Nanobody design against a Phyllobacteriaceae phage tail assembly protein

The target is a phage tail assembly protein from Phyllobacteriaceae, or possibly one domain of it: MAEIVVPLSRQYEAHGEVFKSVTVREPGWEDYLALGEPYEIQRAGGQEVVIENTATIAAYVKRCIVTPGTEKLGELGVLDSRKVRDTVIDFFRHSSPPAVS

The starting nanobody, numbered sequentially like the target rather than by an antibody scheme, is: QVQLQESGGGLVQPGGSLRLSCAASGFTFNKSDMSWVRQAPGEGREWVSVIRAYYFYTYYVDSVKGRFTIARDNVKNTLYLLMDSLKSDDTAVYYCAKGVYTGPNTYILYWGQGTQVTVSS

The two are predicted to dock like this:
């Protein structure tokens, strides 16, 4: 499984630990069995509309944090929270939703 | 309106190199995440690489890591894919792509017309 270190926009301090990055792991088969697809594709009129399942995405993010512990991430600003979320969901983009031909 | 135009494809021998370009207009390019996606004949679309706008971050599918480089020029509003050490498995139509959020969890995908890359063995 791949791990990715996500550099944060600044240093944080939470629960007695100082950190400047978050390490995430690739979701595995057991995560997928538990949570399912983090998004849905609807195809209509030549457009692809992607609907993100925000609860499922949040669950993947929580399962995939390696360091620091997830209890320390409550202090992240919006930008850094987005960085972490994006890194985890990008593992699903290479699996391509079904193509519209 | 979002407009994406890919160019730079062509026929190359294995081991060769190409640089793809995507001219972008109709949106604020320097604030937009951008992607390269490819589709081989008879196959689904594969996300090749992503570059983020708000922080330095690049994603690559495992099959291209170390060989492909995504880059952007925010002055020229142009996205690039630098492809080295090309293999026959890289033969595909390459598209640049962008999502535009229409709601907090909903976005529309936009694609260019694509540029053909053919690596003959």
């Amino acid at each position: 499984m791949a791990e990715i270190v996500v550099p944060l926009s600044r240093q944080y301090e939470a629960h007695g630990e100082v950190f400047k990055s978050v390490t995430v792991r690739e979701p595995g088969w057991e995560d997928y069995l538990a949570l399912g697809e983090p998004y849905e594709i609807q195809r209509a009129g030549g457009q692809e509309v992607v609907i993100e399942n925000t609860a499922t995405i949040a669950a993947y993010v929580k399962r995939c944090i390696v360091t620091p512990g997830t209890e320390k991430l409550g202090e992240l600003g919006v930008l850094d929270s987005r960085k972490v979320r994006d890194t985890v969901i990008d593992f699903f983009r290479h699996s391509s939703p079904p193509a519209v031909s | 309106q979002v407009q994406l135009q890919e160019s730079g494809g062509g026929l190359v021998q294995p081991g060769g190199s190409l640089r793809l370009s995507c001219a972008a207009s109709g949106f604020t390019f320097n604030k937009s995440d951008m992607s390269w996606v490819r589709q081989a004949p008879g196959e689904g679309r594969e996300w090749v690489s992503v570059i983020r706008a708000y922080y330095f971050y690049t994603y690559y599918v495992d099959s291209v890591k170390g060989r492909f480089t995504i880059a952007r020029d925010n002055v020229k509003n142009t996205l690039y894919l630098l492809m080295d050490s090309l293999k026959s498995d890289d033969t595909a139509v390459y598209y640049c792509a962008k999502g535009v959020y229409t709601g907090p969890n909903t976005y529309i995908l936009y694609w260019g017309q694509g540029t053909q890359v053919t690596v003959s063995s």

All structures and binding changes described here are computed predictions, not experimental observations.

The first variant is Y55→S/T102→I, which basically leaves predicted binding where it was. Binder Y55 rests against target K83 and hydrogen-bonds to D86, and serine does neither. The binder's neighbouring F56 picks up target P7 and K83, which may offset the loss, while position 102 has no stable contact either way. The starting design remains the running best.

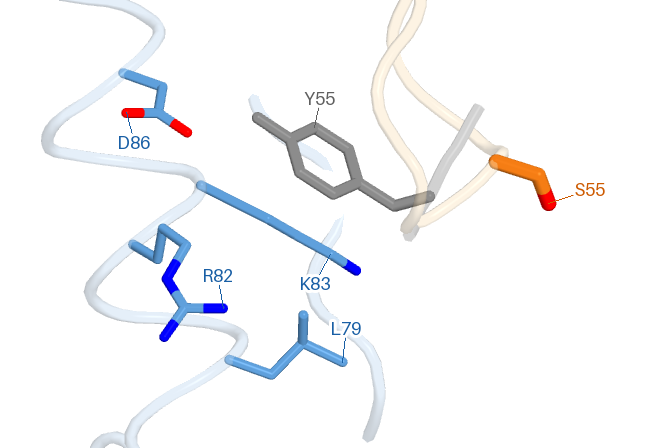
Binder edit Y55→S near target L79, R82, K83 and D86, with the old side chain gray, the new one orange and target residues blue. Only one of the repeated predictions is pictured each time, with dashes for its possible hydrogen bonds; only those that persist from model to model count as bonds in the text.

Y101→K/Y107→Q renders the binder far less potent in predicted binding. Both CDR3 tyrosines lie against a target strand, Y101 hydrogen-bonding to its E52 and Y107 covering its V50 and E52. The variant cannot be placed reliably on the target, which suggests that a positive charge offered to E52 cannot make up for losing both rings.

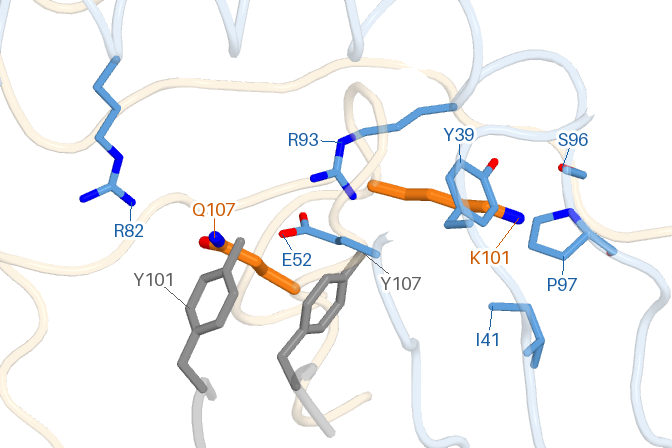
Y107→Q and Y101→K laid onto the earlier pose, with target Y39, I41, E52 and R93.

Seemingly, the N105→F/L109→F variant's predicted affinity is far lower than that of the running best. Binder N105 and L109 form main-chain hydrogen bonds with target E52 and E48 respectively, as in a β-sheet. With phenylalanines there, no dependable binding arrangement emerges, perhaps because the added bulk disturbs this pairing.

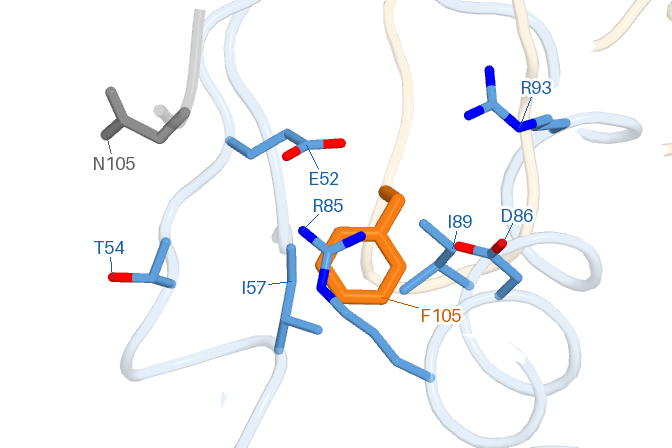
N105→F laid onto the earlier pose, with target residues including E52, T54 and I57.

Following Y57→V/T102→I, the binder is expected to bind more tightly, and this variant becomes the running best. Binder Y57 leans on target T87, whereas neither new side chain holds a contact. Elsewhere, binder Y59 gains packing against target R93, and binder Y55 loses its hydrogen bond to target D86. The smaller valine may let CDR2 settle differently, but neither edit is tested alone.

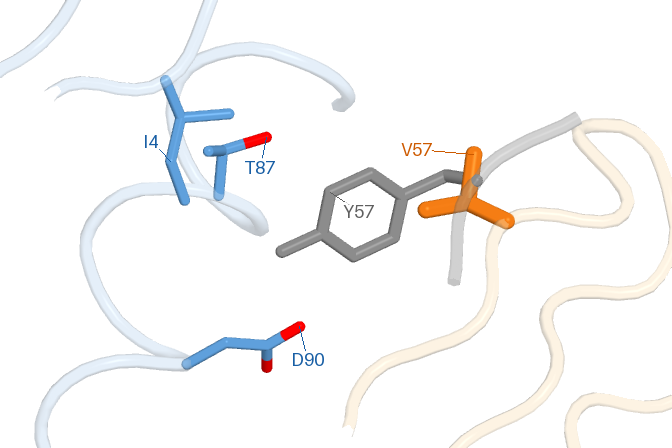
Y57→V with target I4, T87 and D90.

R52→Y/F56→G/Y101→P pushes predicted binding sharply downward. The edits remove binder R52's salt bridges to D86 and D90 on the target helix, along with binder Y101's hydrogen bond to target E52, and no credible complex results. Lost charge pairing is a plausible cause, though glycine and proline could also reshape their loops.

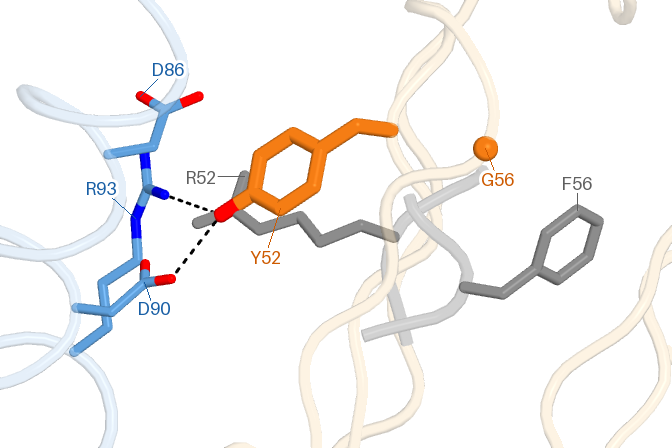
R52→Y and F56→G with target D86, D90 and R93.

F29→D/A53→S/Y55→S makes the nanobody a more potent binder in the prediction, and all three edits are carried forward. None of these positions holds a lasting contact with the target just before or after the change. The new side chains are more polar, but the contacts do not explain the gain.

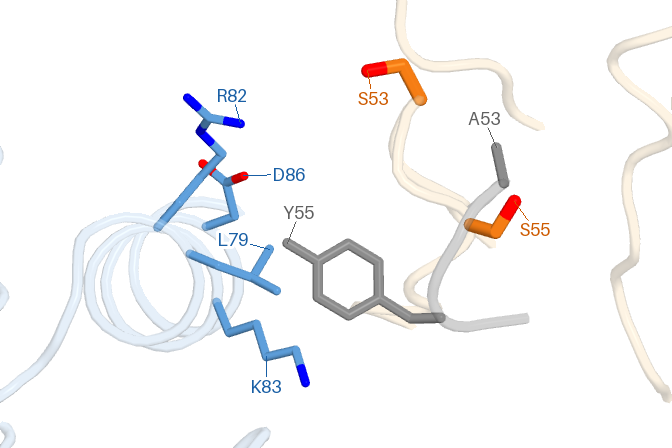
Y55→S and A53→S with target L79, R82, K83 and D86.

For N105→Y/Y107→V, computed affinity is far below that of the running best. Binder N105 and Y107 pair with the target backbone at E52 and V50, and the variant finds no convincing fit. Valine generally suits a strand, so the likelier problems are the missing ring at 107, the extra bulk at 105, or both.

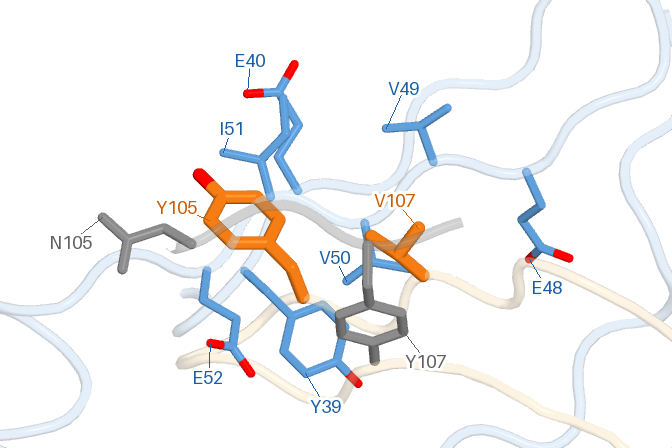
Y107→V and N105→Y laid onto the earlier pose, with target Y39, E40 and E48 through E52.

After Y101→F/N105→M, the binder is predicted to hold the target far less tightly. Phenylalanine lacks the hydroxyl that binder Y101 offers target E52, and methionine puts a longer, nonpolar chain beside that same glutamate. The binder's placement becomes uncertain, consistent with E52 preferring polar neighbours.

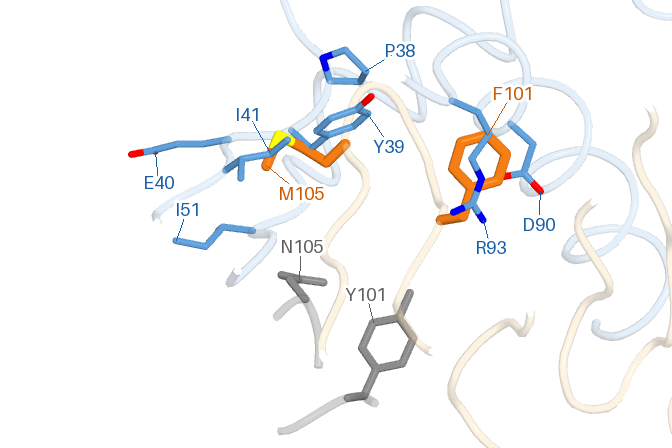
N105→M and Y101→F laid onto the earlier pose, with target P38 through I41, I51, D90 and R93.

Basically, D33→W/T58→I drives modelled binding steeply down. In the running best, binder D33 forms a salt bridge with target R93, having started out paired with R82. Binder T58 sits against target D86, T87 and D90 and hydrogen-bonds to D90. Tryptophan still touches R93 but cannot pair with its charge, and isoleucine loses hold of the helix. A new hydrogen bond from binder Y107 to R93 apparently does not compensate.

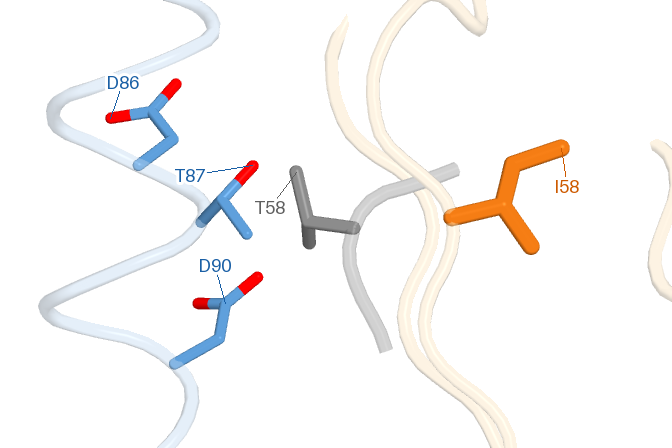
T58→I with target D86, T87 and D90.

Y54→F/T58→S leaves the binder neither more nor less potent in predicted binding, so the running best stands. Binder position 54 keeps its contact with target L79 but gives up packing on R82 and hydrogen bonds to the R82 backbone and D86. Binder S58 loses target T87 yet preserves the hydrogen bond to D90. In this combination, the hydroxyl at 54 looks dispensable.

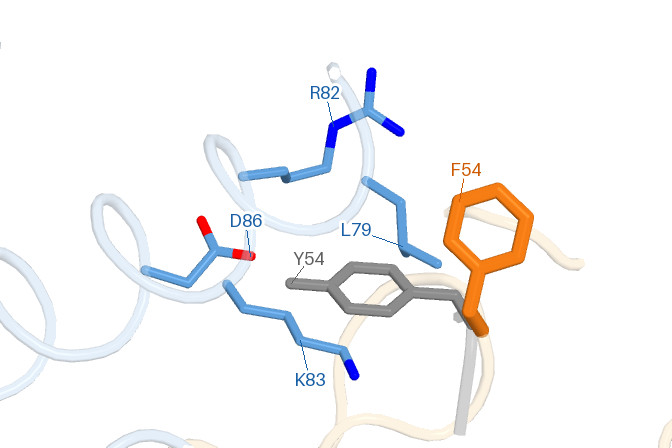
Y54→F with target L79, R82, K83 and D86.

The F56→Y/Y59→L/Y107→F variant has a much lower predicted affinity than the running best. Binder F56 nestles against target V6, P7 and K83, whereas tyrosine only grazes K83, perhaps because its hydroxyl suits this largely nonpolar patch poorly. Binder L59 and F107 keep their predecessors' contacts. Elsewhere, binder Y54 and L109 lose packing against target L79 and E48 respectively, while binder W111 gains target P97. No single edit can be blamed.

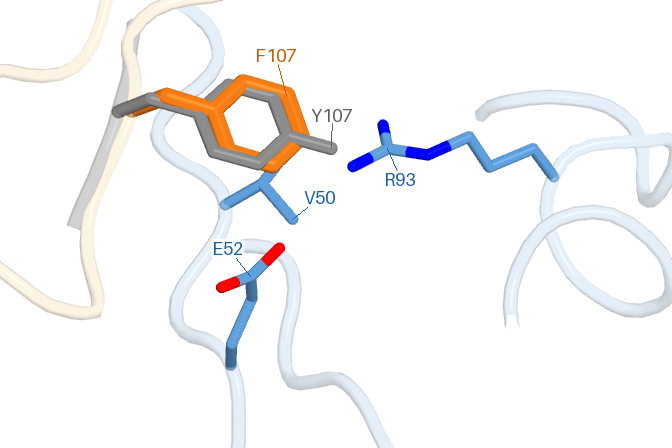
Y107→F with target V50, E52 and R93.

Following S35→R/Y59→W/Y101→G, the binder is expected to bind less tightly. Tryptophan extends position 59's reach from target D90 to R93 and H94. However, binder R35 brings a positive charge close to target R93, and glycine abandons target E52. Binder Y54 and F56 also lose helix contacts as S55 gains some. Repulsion and lost contacts probably outweigh the broader packing.

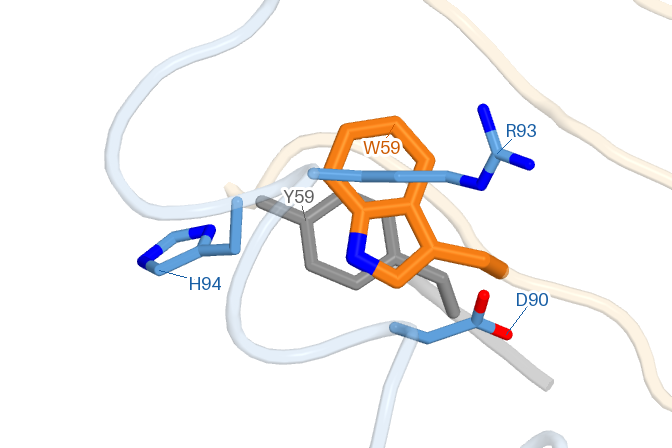
Y59→W with target D90, R93 and H94.

V50→T/F56→I/N105→T moves computed binding downward. The binder's position 50 trades packing on target R93 for packing and a hydrogen bond with H94, and binder I56 keeps target P7 and K83 but misses V6. Binder T105 retains the backbone bond to target E52 and adds contact with T54, so a small polar residue seems to fit there. The cost may lie at 50 or 56, though the edits are not separated.

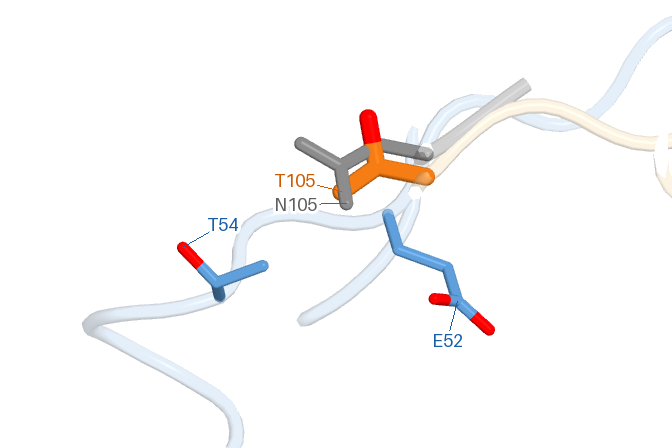
N105→T with target E52 and T54.

Y54→F/T58→N renders the binder less potent in the prediction. Binder N58 has none of threonine's stable contacts, and F54 only brushes target L79, R82 and K83. The neutral Y54→F/T58→S variant differs only at 58, so alongside F54, serine is favored over asparagine. A short hydroxyl side chain probably has the geometry needed to bond with target D90.

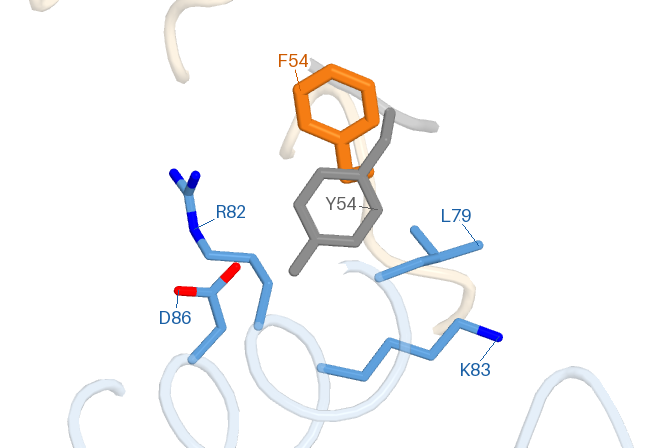
Y54→F with target L79, R82, K83 and D86.

Seemingly, the G99→L/G103→S variant's modelled affinity is higher, and it becomes the running best. Neither glycine has a stable target contact. Binder L99 just reaches target R93, S103 makes no lasting contact, and framework W47 gains packing against target P97. Replacing glycines may stiffen CDR3, an inference that these small contact changes cannot confirm.

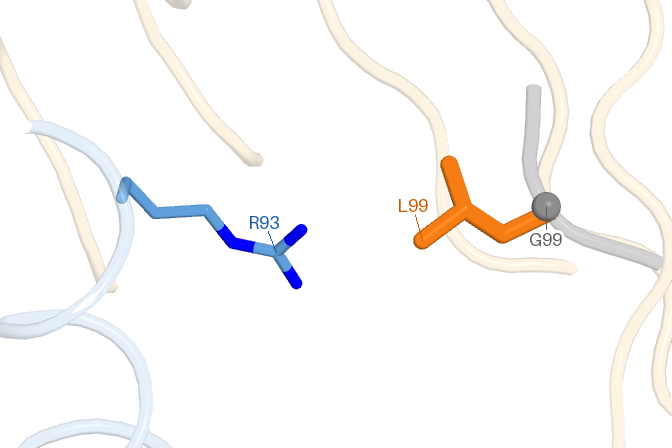
G99→L with target R93.

With T58→K/Y107→K, the binder is predicted to bind far less tightly. Binder K107 keeps the backbone bond to target V50 and gains a salt bridge with E52, but it stops packing on V50 and sits near the positive target R93. Binder K58 loses threonine's hold on the helix. Framework V37, R45 and W47 also lose contacts with target P98 or S96. Neither the salt bridge nor new CDR2 packing on target K83 appears to repay these losses.

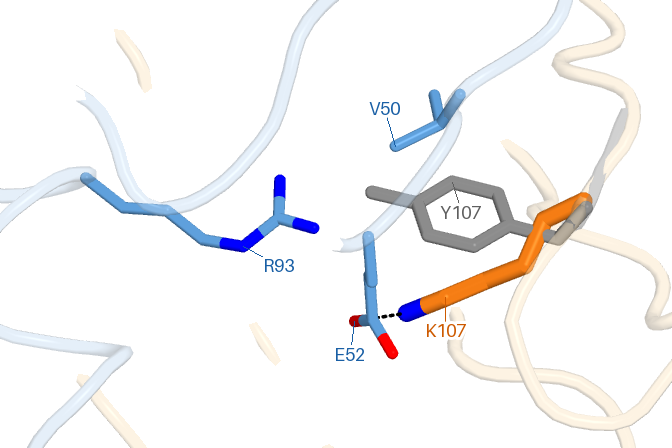
Y107→K with target V50, E52 and R93.

R52→Q/F56→R/Y107→D sends predicted binding far downward. No trustworthy complex is found, so any explanation rests on the old contacts. Glutamine cannot form salt bridges with target D86 and D90, arginine would face target K83 and the nonpolar V6 and P7, and aspartate would sit beside the like-charged target E52.

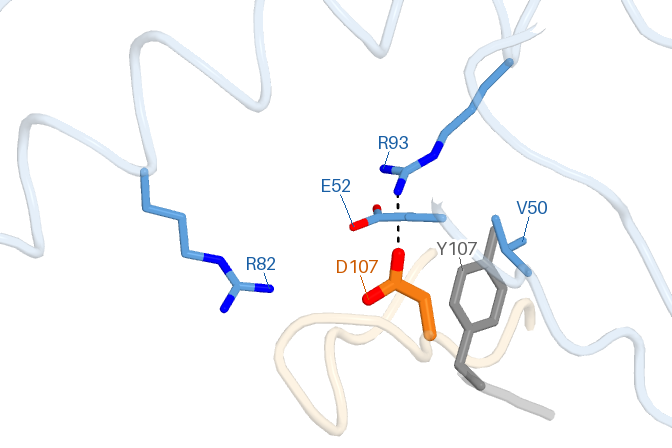
Y107→D with target V50, E52, R82 and R93.

The best design overall carries F29→D/A53→S/Y55→S/Y57→V/G99→L/T102→I/G103→S: QVQLQESGGGLVQPGGSLRLSCAASGFTDNKSDMSWVRQAPGEGREWVSVIRSYSFVTYYVDSVKGRFTIARDNVKNTLYLLMDSLKSDDTAVYYCAKLVYISPNTYILYWGQGTQVTVSS

Its predicted binding is far better than that of the starting design, with moderate confidence in the modelled interface.

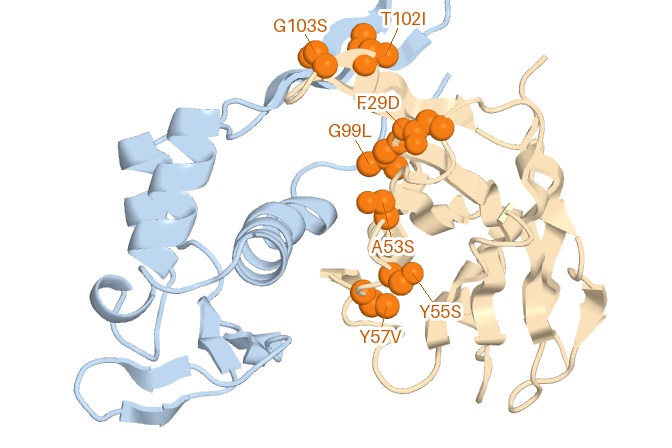
The final complex, with the target pale blue, the binder pale orange and side chains that differ from the start as orange spheres.

The predictions favor a binder that holds three parts of this target, although combined edits leave most single-residue preferences as inferences. Along the target strand, binder N105, Y107 and L109 pair with the backbone of E52, V50 and E48. The favored side chains are tyrosine at 101 and 107, a small polar residue at 105 and leucine at 109. Around the target helix, the predictions favor arginine at binder 52 for D86 and D90, threonine or serine at 58 for D90, and aromatic rings at 54 and 59, with phenylalanine at 56 spanning target K83, V6 and P7. On the target loop from S96 to V100, the binder's framework V37, R45, W47 and W111 supply the packing.

The predictions disfavor variants that put bulk at binder 105, charge at 107 or arginine at 35 near target R93, and those that remove the charge at 52 or the hydroxyl at 58. They favor keeping the main contacts intact and editing around them, with smaller side chains at 55 and 57 and replacements for the CDR3 glycines at 99 and 103.